An exposed leucine lies at the centre of the site on this target, a bacterial stress responsive A/B barrel domain. Around it runs a largely helical surface, with two glycines toward one end and two arginines toward the other. The binder is a helical minibinder of 63 residues. All structures and binding outcomes described here are computed, and none has been measured.

Target sequence: MIKHVVAFRMDKKLSADEKTDAMNKMKSLLEALPPKIDELEAAEVGINFNPTDAAFDVVLTTTHLSKEALGTYAGHPEHLEVLAYIRSVISERIVVDYEVS

Starting binder: QINFESPEDERLYYEAYEIIKEYRLRQGWPLEAITAEQVMWFMRQVRDGKMSPSEITAFMDMQ

Structure prediction before any mutation:
């Protein structure tokens, strides 16, 4: 089983209200994906409540049955449409992929 | 079976496919996860001026 963990920083050009709206929209779009994508077992989005200099704004955790399933999810058109939106509202992302025994 | 609307769409499809394939090989990921639907999505982004071919790998790195 594979966990795909991605953290995002929101684009600094966004106003406070735009940032809040974008984070909520990211959460809604990402968490709606599992019923649309067979290779995506689960998607959970957390919005950070504790802003520090090291803090990112949003975290996504996805679950996949295999590395192949992660690859298929990554290229799935439903995910790509959401990613195109996310690209427009973030300035930075980091990723960790790991196996769960 | 893929039915392209034009020879240009077909050319862009296979151009996008080769970029995606090369990216996956570089990552050590299986090629069988490349789907026609994925490649069509990227082809349409390029055809519609939303993405250049050189931006495909940068977009894939965002996940």
């Amino acid at each position: 089983m594979i966990k795909h963990v991605v953290a995002f920083r929101m684009d600094k050009k966004l106003s406070a209200d735009e940032k809040t709206d974008a984070m909520n929209k990211m959460k809604s779009l990402l968490e709606a994906l599992p019923p649309k994508i067979d290779e995506l077992e689960a998607a959970e989005v957390g919005i950070n409540f504790n802003p520090t200099d090291a803090a990112f704004d949003v975290v996504l955790t996805t679950t996949h049955l295999s590395k192949e399933a992660l690859g298929t999810y990554a290229g799935h058109p439903e995910h790509l449409e959401v990613l195109a939106y996310i690209r427009s509202v973030i300035s930075e992302r980091i990723v960790v992929d790991y196996e769960v025994s | 079976q893929i039915n392209f609307e034009s020879p240009e769409d077909e050319r862009l499809y296979y151009e996008a496919y080769e970029i995606i394939k090369e990216y996956r090989l570089r990552q050590g990921w299986p090629l069988e996860a490349i789907t026609a639907e994925q490649v069509m999505w990227f082809m349409r982004q390029v055809r519609d001026g939303k993405m250049s071919p050189s931006e495909i790998t940068a977009f894939m790195d965002m996940q």

At the start, the binder's Trp41, Phe42 and Phe59 surround that leucine, the target's Leu80, while the binder's C-terminal residues reach the target's Arg93. Each variant is made from the best design so far, the incumbent, and compared with it.

## Arg24 and Glu37

What follows from Arg24→Asn and Glu37→Ala, when helix 1's arginine grazes the target's Gly71 and helix 2's glutamate rests on its Pro77?

The variant is predicted to bind more tightly and becomes the incumbent. Asn24 makes no lasting contact, Ala37 keeps Pro77, and the binder's Trp29 and Ala33 settle against Gly71. Shorter side chains may allow a closer approach, though neither substitution can be credited alone.

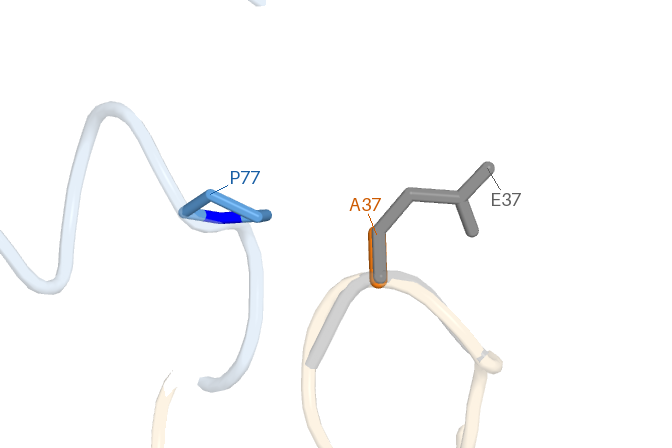
Glu37→Ala beside the target's Pro77, with the old side chain gray, the new one orange and target residues blue. Here and below, any dashes link polar atoms that lie close in one sampled model; only those that persist from model to model count as bonds in the text.

## Trp29

The binder's loop residue Trp29 lies against the target's Leu70 and Gly71. What does Trp29→Phe do?

The prediction hardly moves, and the incumbent stays. The smaller ring has no steady hold on the target, suggesting that these contacts contribute little.

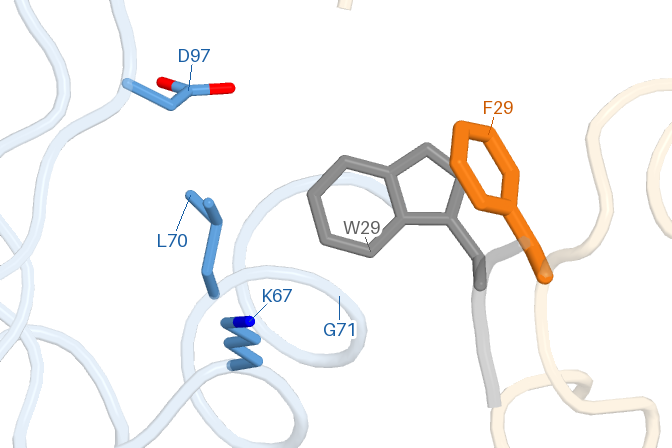
Trp29→Phe with the target's Lys67, Leu70, Gly71 and Asp97.

## Trp41 and Phe59

Trp41 covers the target's Pro77, Leu80 and Glu81, hydrogen-bonding to the last, while helix 3's Phe59 meets Leu80, Leu83, Ala84 and Arg87. How do Trp41→Asn and Phe59→Leu fare together?

They rank far worse, and the complex can no longer be modelled reliably. Removing both rings probably strips much of the cover from the target's nonpolar patch, but their shares cannot be separated.

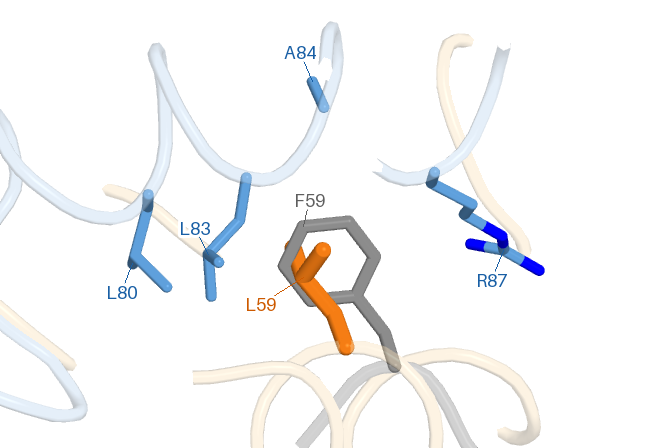
Phe59→Leu among the target's Leu80, Leu83, Ala84 and Arg87.

## Pro30 and Glu32

In the binder's loop, Pro30 leans on the target's Glu68 and Glu32 brushes it. What comes of Pro30→Ile with Glu32→Leu?

The pair ranks about level and is not kept. Ile30 makes no steady contact and Leu32 reaches Gly71, while the binder's Ala33 loses Gly71 and its Met62 loses the target's Ile90. Gains and losses may cancel.

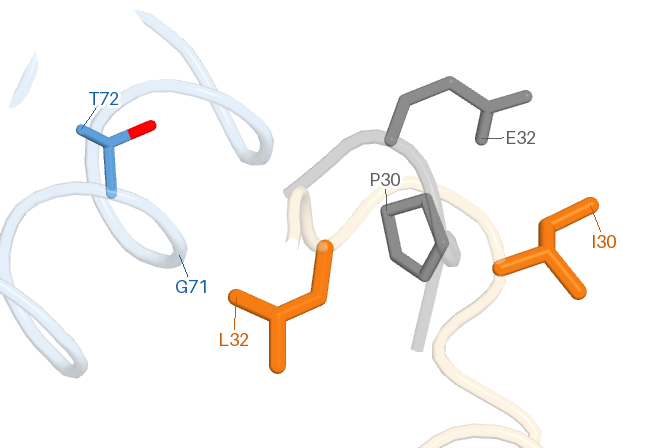
Glu32→Leu and Pro30→Ile near the target's Gly71 and Thr72, with the old binder laid onto the new pose.

## Gln38

Helix 2's Gln38 sits against the target's Gly75. What is the effect of Gln38→Glu?

It is predicted to weaken binding greatly, leaving no dependable placement for the binder. The two side chains are nearly the same shape, so the likely cause is chemical: glutamate cannot donate a hydrogen bond, and it brings a charge close to the backbone that glycine leaves exposed.

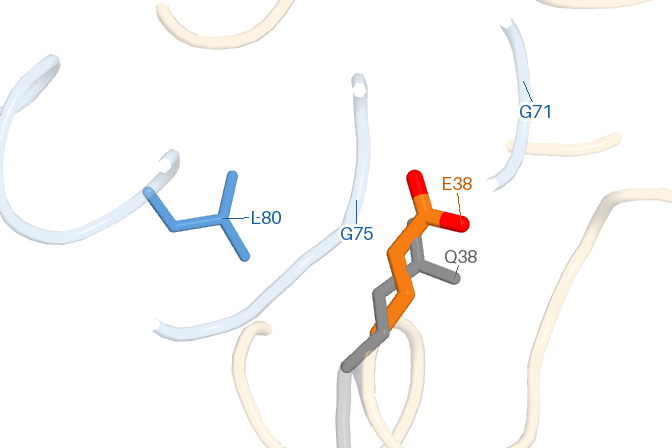
Gln38→Glu with the target's Gly71, Gly75 and Leu80.

## Gln63

The binder's last residue lightly touches the target's His4, His79, Leu83 and Arg93. Where does Gln63→Asp lead?

It comes out behind in the prediction. Asp63 meets His4 and forms a salt bridge with Arg93, while the binder's Trp29 loses Gly71. The ion pair may not repay the cost of pulling a carboxylate out of water.

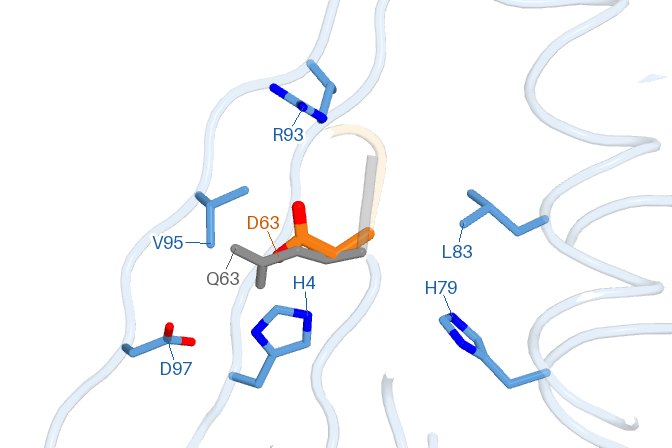
Gln63→Asp with the target's His4, His79, Leu83, Arg93, Val95 and Asp97.

## Ala58

Ala58, in helix 3, has no regular contact with the target. How does Ala58→Ser compare?

It ranks better and is carried forward. Ser58 just reaches the target's Arg87, and the binder's Gln63 now rests on Leu80. A hydroxyl may suit the arginine's polar surroundings or subtly reposition the binder's tail, though so light a contact explains little.

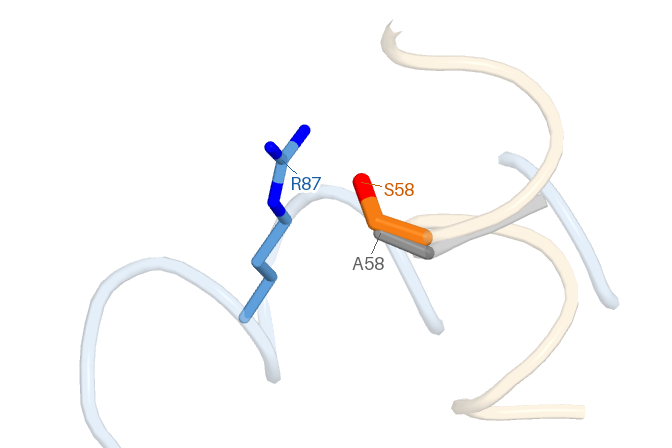
Ala58→Ser near the target's Arg87.

## Trp29 again

With Trp29 lying on the target's Gly71, what happens with Trp29→Leu?

Predicted binding is essentially unchanged, so tryptophan stays. Leu29 has no stable contact and the binder's Ala33 slips off Gly71, while its Trp41 gains the target's Ala84. As with phenylalanine, the result suggests that this position carries little of the interface.

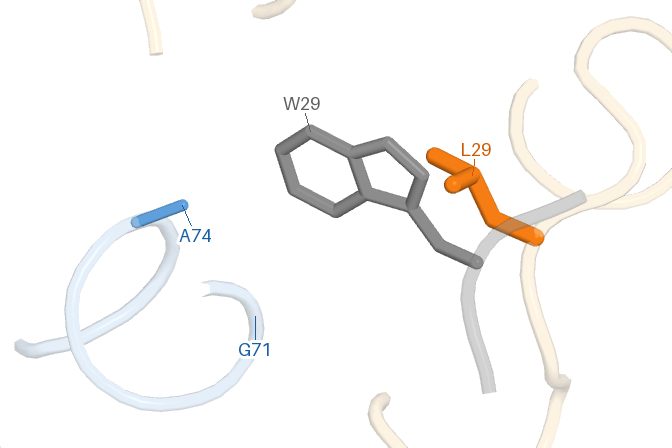
Trp29→Leu near the target's Gly71 and Ala74.

## Gln45

Helix 2's Gln45 skims the target's Glu81. What does Gln45→Glu change?

The variant ranks about the same and is set aside. Glu45 puts one negative charge near another, but at the rim of the interface water probably screens the repulsion.

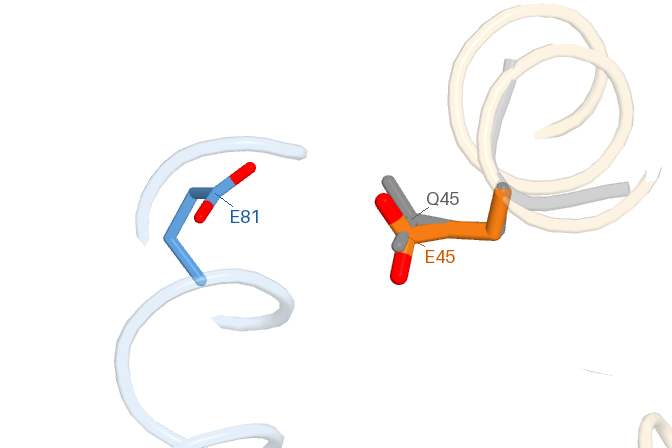
Gln45→Glu beside the target's Glu81.

## Phe42

The ring of Phe42, in helix 2, presses on the target's Leu80. How does Phe42→Tyr fare?

This substitution is predicted to strengthen binding and joins the incumbent. Tyr42 keeps the same contact and adds none, so the contacts leave the gain unexplained. The hydroxyl might give the ring a better edge toward water.

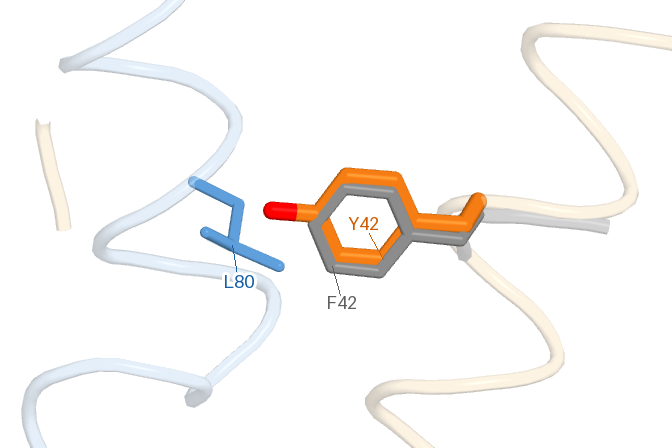
Phe42→Tyr against the target's Leu80.

## Gln38 and Tyr42

Gln38 meets the target's Gly75, and Tyr42 its Leu80. What results from combining Gln38→Glu with Tyr42→Arg?

The variant falls far behind in the prediction, and its position on the target is uncertain. Glu38 has already had this effect alone, so little can be said about arginine except that it brings no rescue.

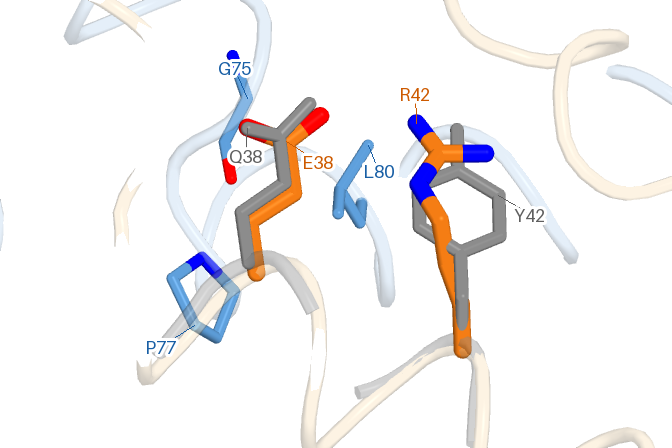
Gln38→Glu and Tyr42→Arg near the target's Gly75, Pro77 and Leu80, with the variant laid onto the earlier design's pose.

## Tyr42

What about Tyr42→Gln alone, replacing the ring that lies on the target's Leu80?

It is predicted to bind much more weakly, with no trustworthy model of the complex. A flexible, polar amide presumably cannot cover the leucine as the flat ring of phenylalanine or tyrosine does.

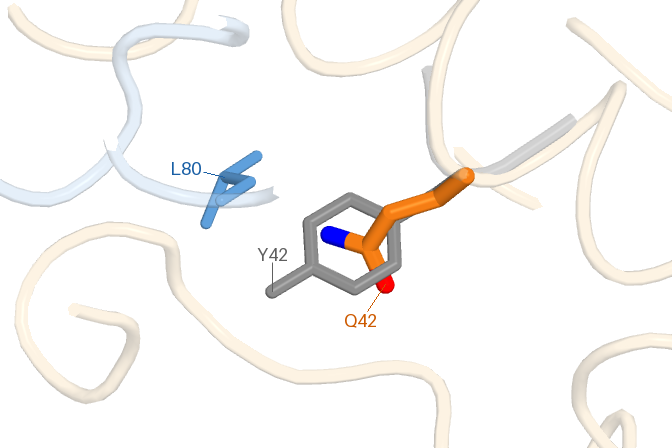
Tyr42→Gln by the target's Leu80, with the variant laid onto the earlier design's pose.

## Phe59 and Gln63

Phe59 contacts the target's Leu83, Ala84 and Arg87. Gln63 touches its Ala74, Leu80 and Leu83 and makes a backbone hydrogen bond to Arg93. How do Phe59→Met and Gln63→Ile compare?

Together they rank far worse. Met59 loses Arg87, and Ile63 loses both leucines while keeping Ala74 and the backbone bond. Both side chains are nonpolar, so poorer shape fit is a plausible cause, though either substitution could dominate.

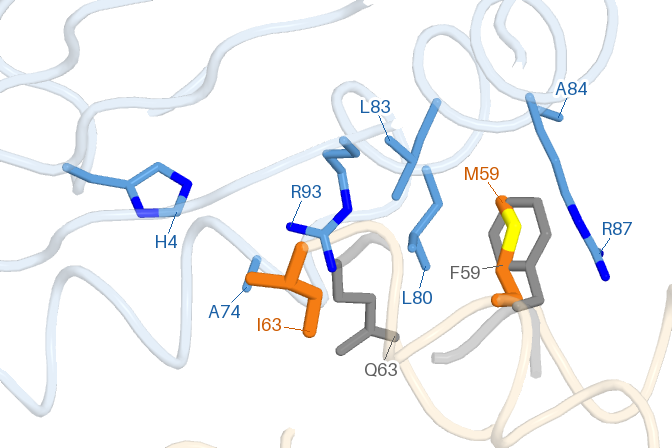
Gln63→Ile and Phe59→Met with the target's His4, Ala74, Leu80, Leu83, Ala84, Arg87 and Arg93.

## Ser58

Ser58 makes glancing contact with the target's Arg87. What does Ser58→Thr bring?

The prediction is about even, and serine remains. Thr58 has no steady target contact, so serine's earlier gain probably does not depend on touching Arg87. Either small hydroxyl side chain seems to serve.

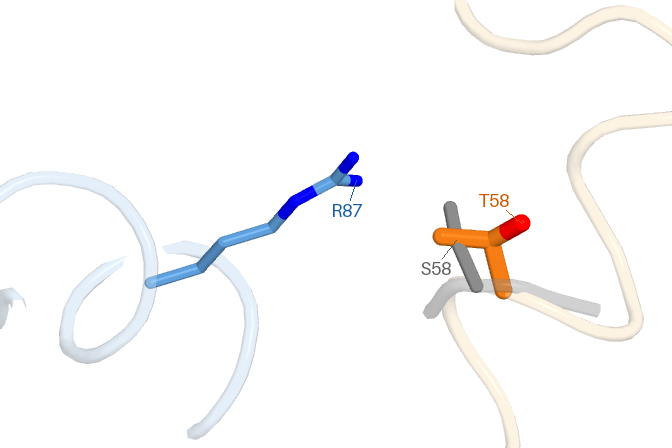
Ser58→Thr near the target's Arg87.

## Tyr42 again

Tyr42 still rests on the target's Leu80. What is the effect of Tyr42→Trp?

Predicted binding weakens sharply. Trp42 keeps Leu80, but the binder's Met62 loses its side-on contact with Arg93, and its Gln63 loses Leu80. The double ring may crowd the binder's tail, which suggests a space sized for a single ring.

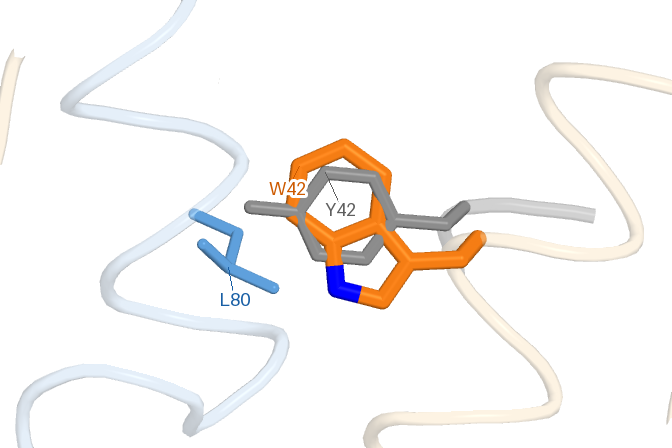
Tyr42→Trp against the target's Leu80.

## Glu32 and Trp41

Glu32 grazes the target's Glu68, while Trp41 spans its Pro77, Leu80 and Glu81. What follows from Glu32→Tyr with Trp41→Phe?

The variant comes out far behind in the prediction. Tyr32 still only grazes Glu68, whereas Phe41 loses Pro77 and the hydrogen bond to Glu81. The binder's Ala33, Met62 and Gln63 also lose Gly71, Ile90 and Leu83, respectively. Position 41 is the likelier cause, but this variant does not isolate it.

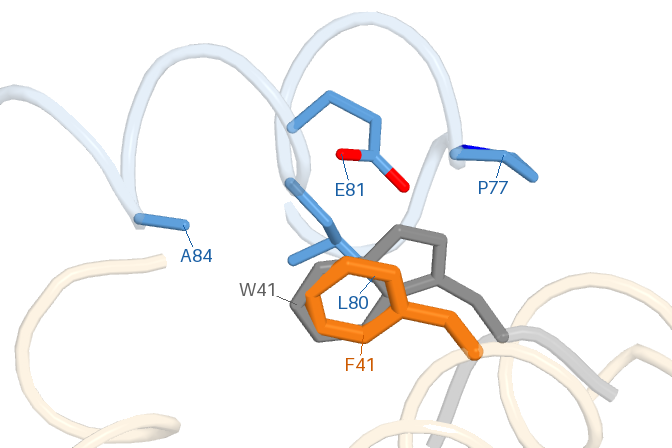
Trp41→Phe with the target's Pro77, Leu80, Glu81 and Ala84.

## Ala33 and Pro53

The loop's Ala33 touches the target's Gly71, and helix 3's Pro53 has no steady target contact. How do Ala33→Ile and Pro53→Leu fare?

The variant is predicted to bind more tightly, and both substitutions are kept. Ile33 stays on Gly71, and Leu53 remains clear of the target. Isoleucine may cover the glycine more fully, or leucine may act through the binder's own fold; the pair cannot be disentangled.

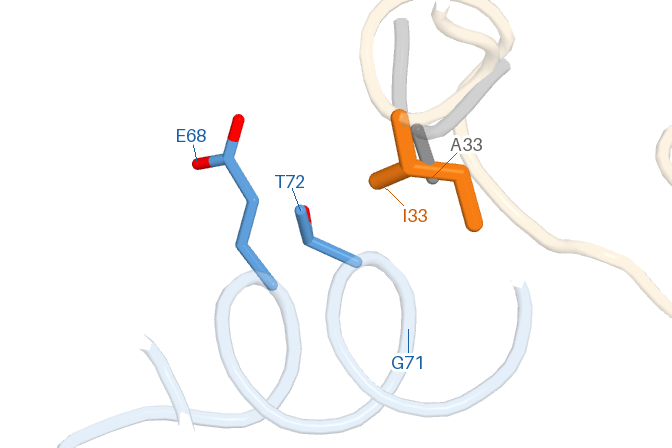
Ala33→Ile with the target's Glu68, Gly71 and Thr72.

## Trp41

Trp41 lies across the target's Pro77, Leu80 and Glu81 and donates a hydrogen bond to Glu81. What does Trp41→Tyr do?

It ranks worse, so tryptophan stays. Tyr41 touches the same residues but bonds to the backbone of Leu80 instead, and the binder's Phe59 gains Leu80. Tryptophan's broader ring and its bond to the glutamate probably fit better, consistent with the paired variants carrying asparagine or phenylalanine here.

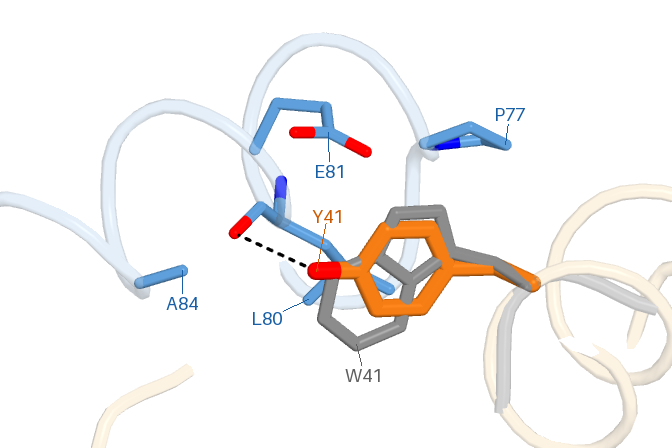
Trp41→Tyr with the target's Pro77, Leu80, Glu81 and Ala84.

## The resulting design

The best design overall carries Arg24→Asn, Ala33→Ile, Glu37→Ala, Phe42→Tyr, Pro53→Leu and Ala58→Ser. It ranks far better than the start, and its interface is predicted with confidence.

Final binder: QINFESPEDERLYYEAYEIIKEYNLRQGWPLEIITAAQVMWYMRQVRDGKMSLSEITSFMDMQ

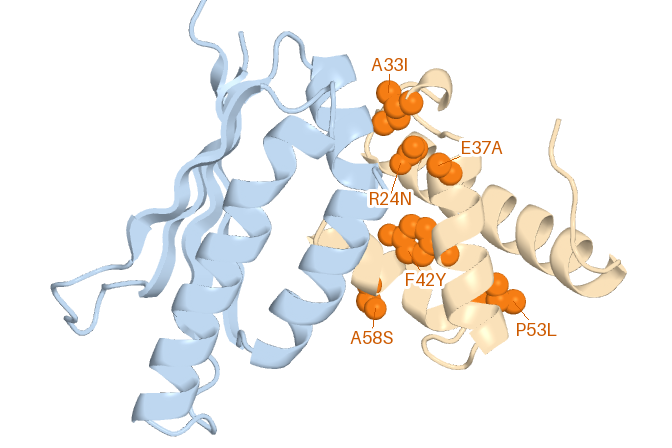
The final complex, with the target pale blue, the binder pale orange and side chains that differ from the start as orange spheres.

## What does this target want from a binder?

The predictions favor aromatic cover around the target's Leu80. Binder position 41 does best with tryptophan, spanning Pro77 to Glu81 and hydrogen-bonding to the glutamate. Position 42 wants a single ring on Leu80, preferably tyrosine. Phenylalanine at 59 covers Leu83, Ala84 and Arg87, although it is only ever replaced alongside another substitution.

Neutral glutamine is favored over an acid at binder positions 38, against Gly75, and 63, in a tail whose residues 61 to 63 make backbone hydrogen bonds to Arg93. Serine or threonine suits position 58. Ile33 on Gly71 and Ala37 on Pro77 belong to favored pairs, without individual proof, while positions 29 and 45 tolerate the changes tried.

The predictions argue against smaller side chains at 41, glutamine or tryptophan at 42, glutamate at 38, and aspartate at 63, even though that aspartate forms a salt bridge.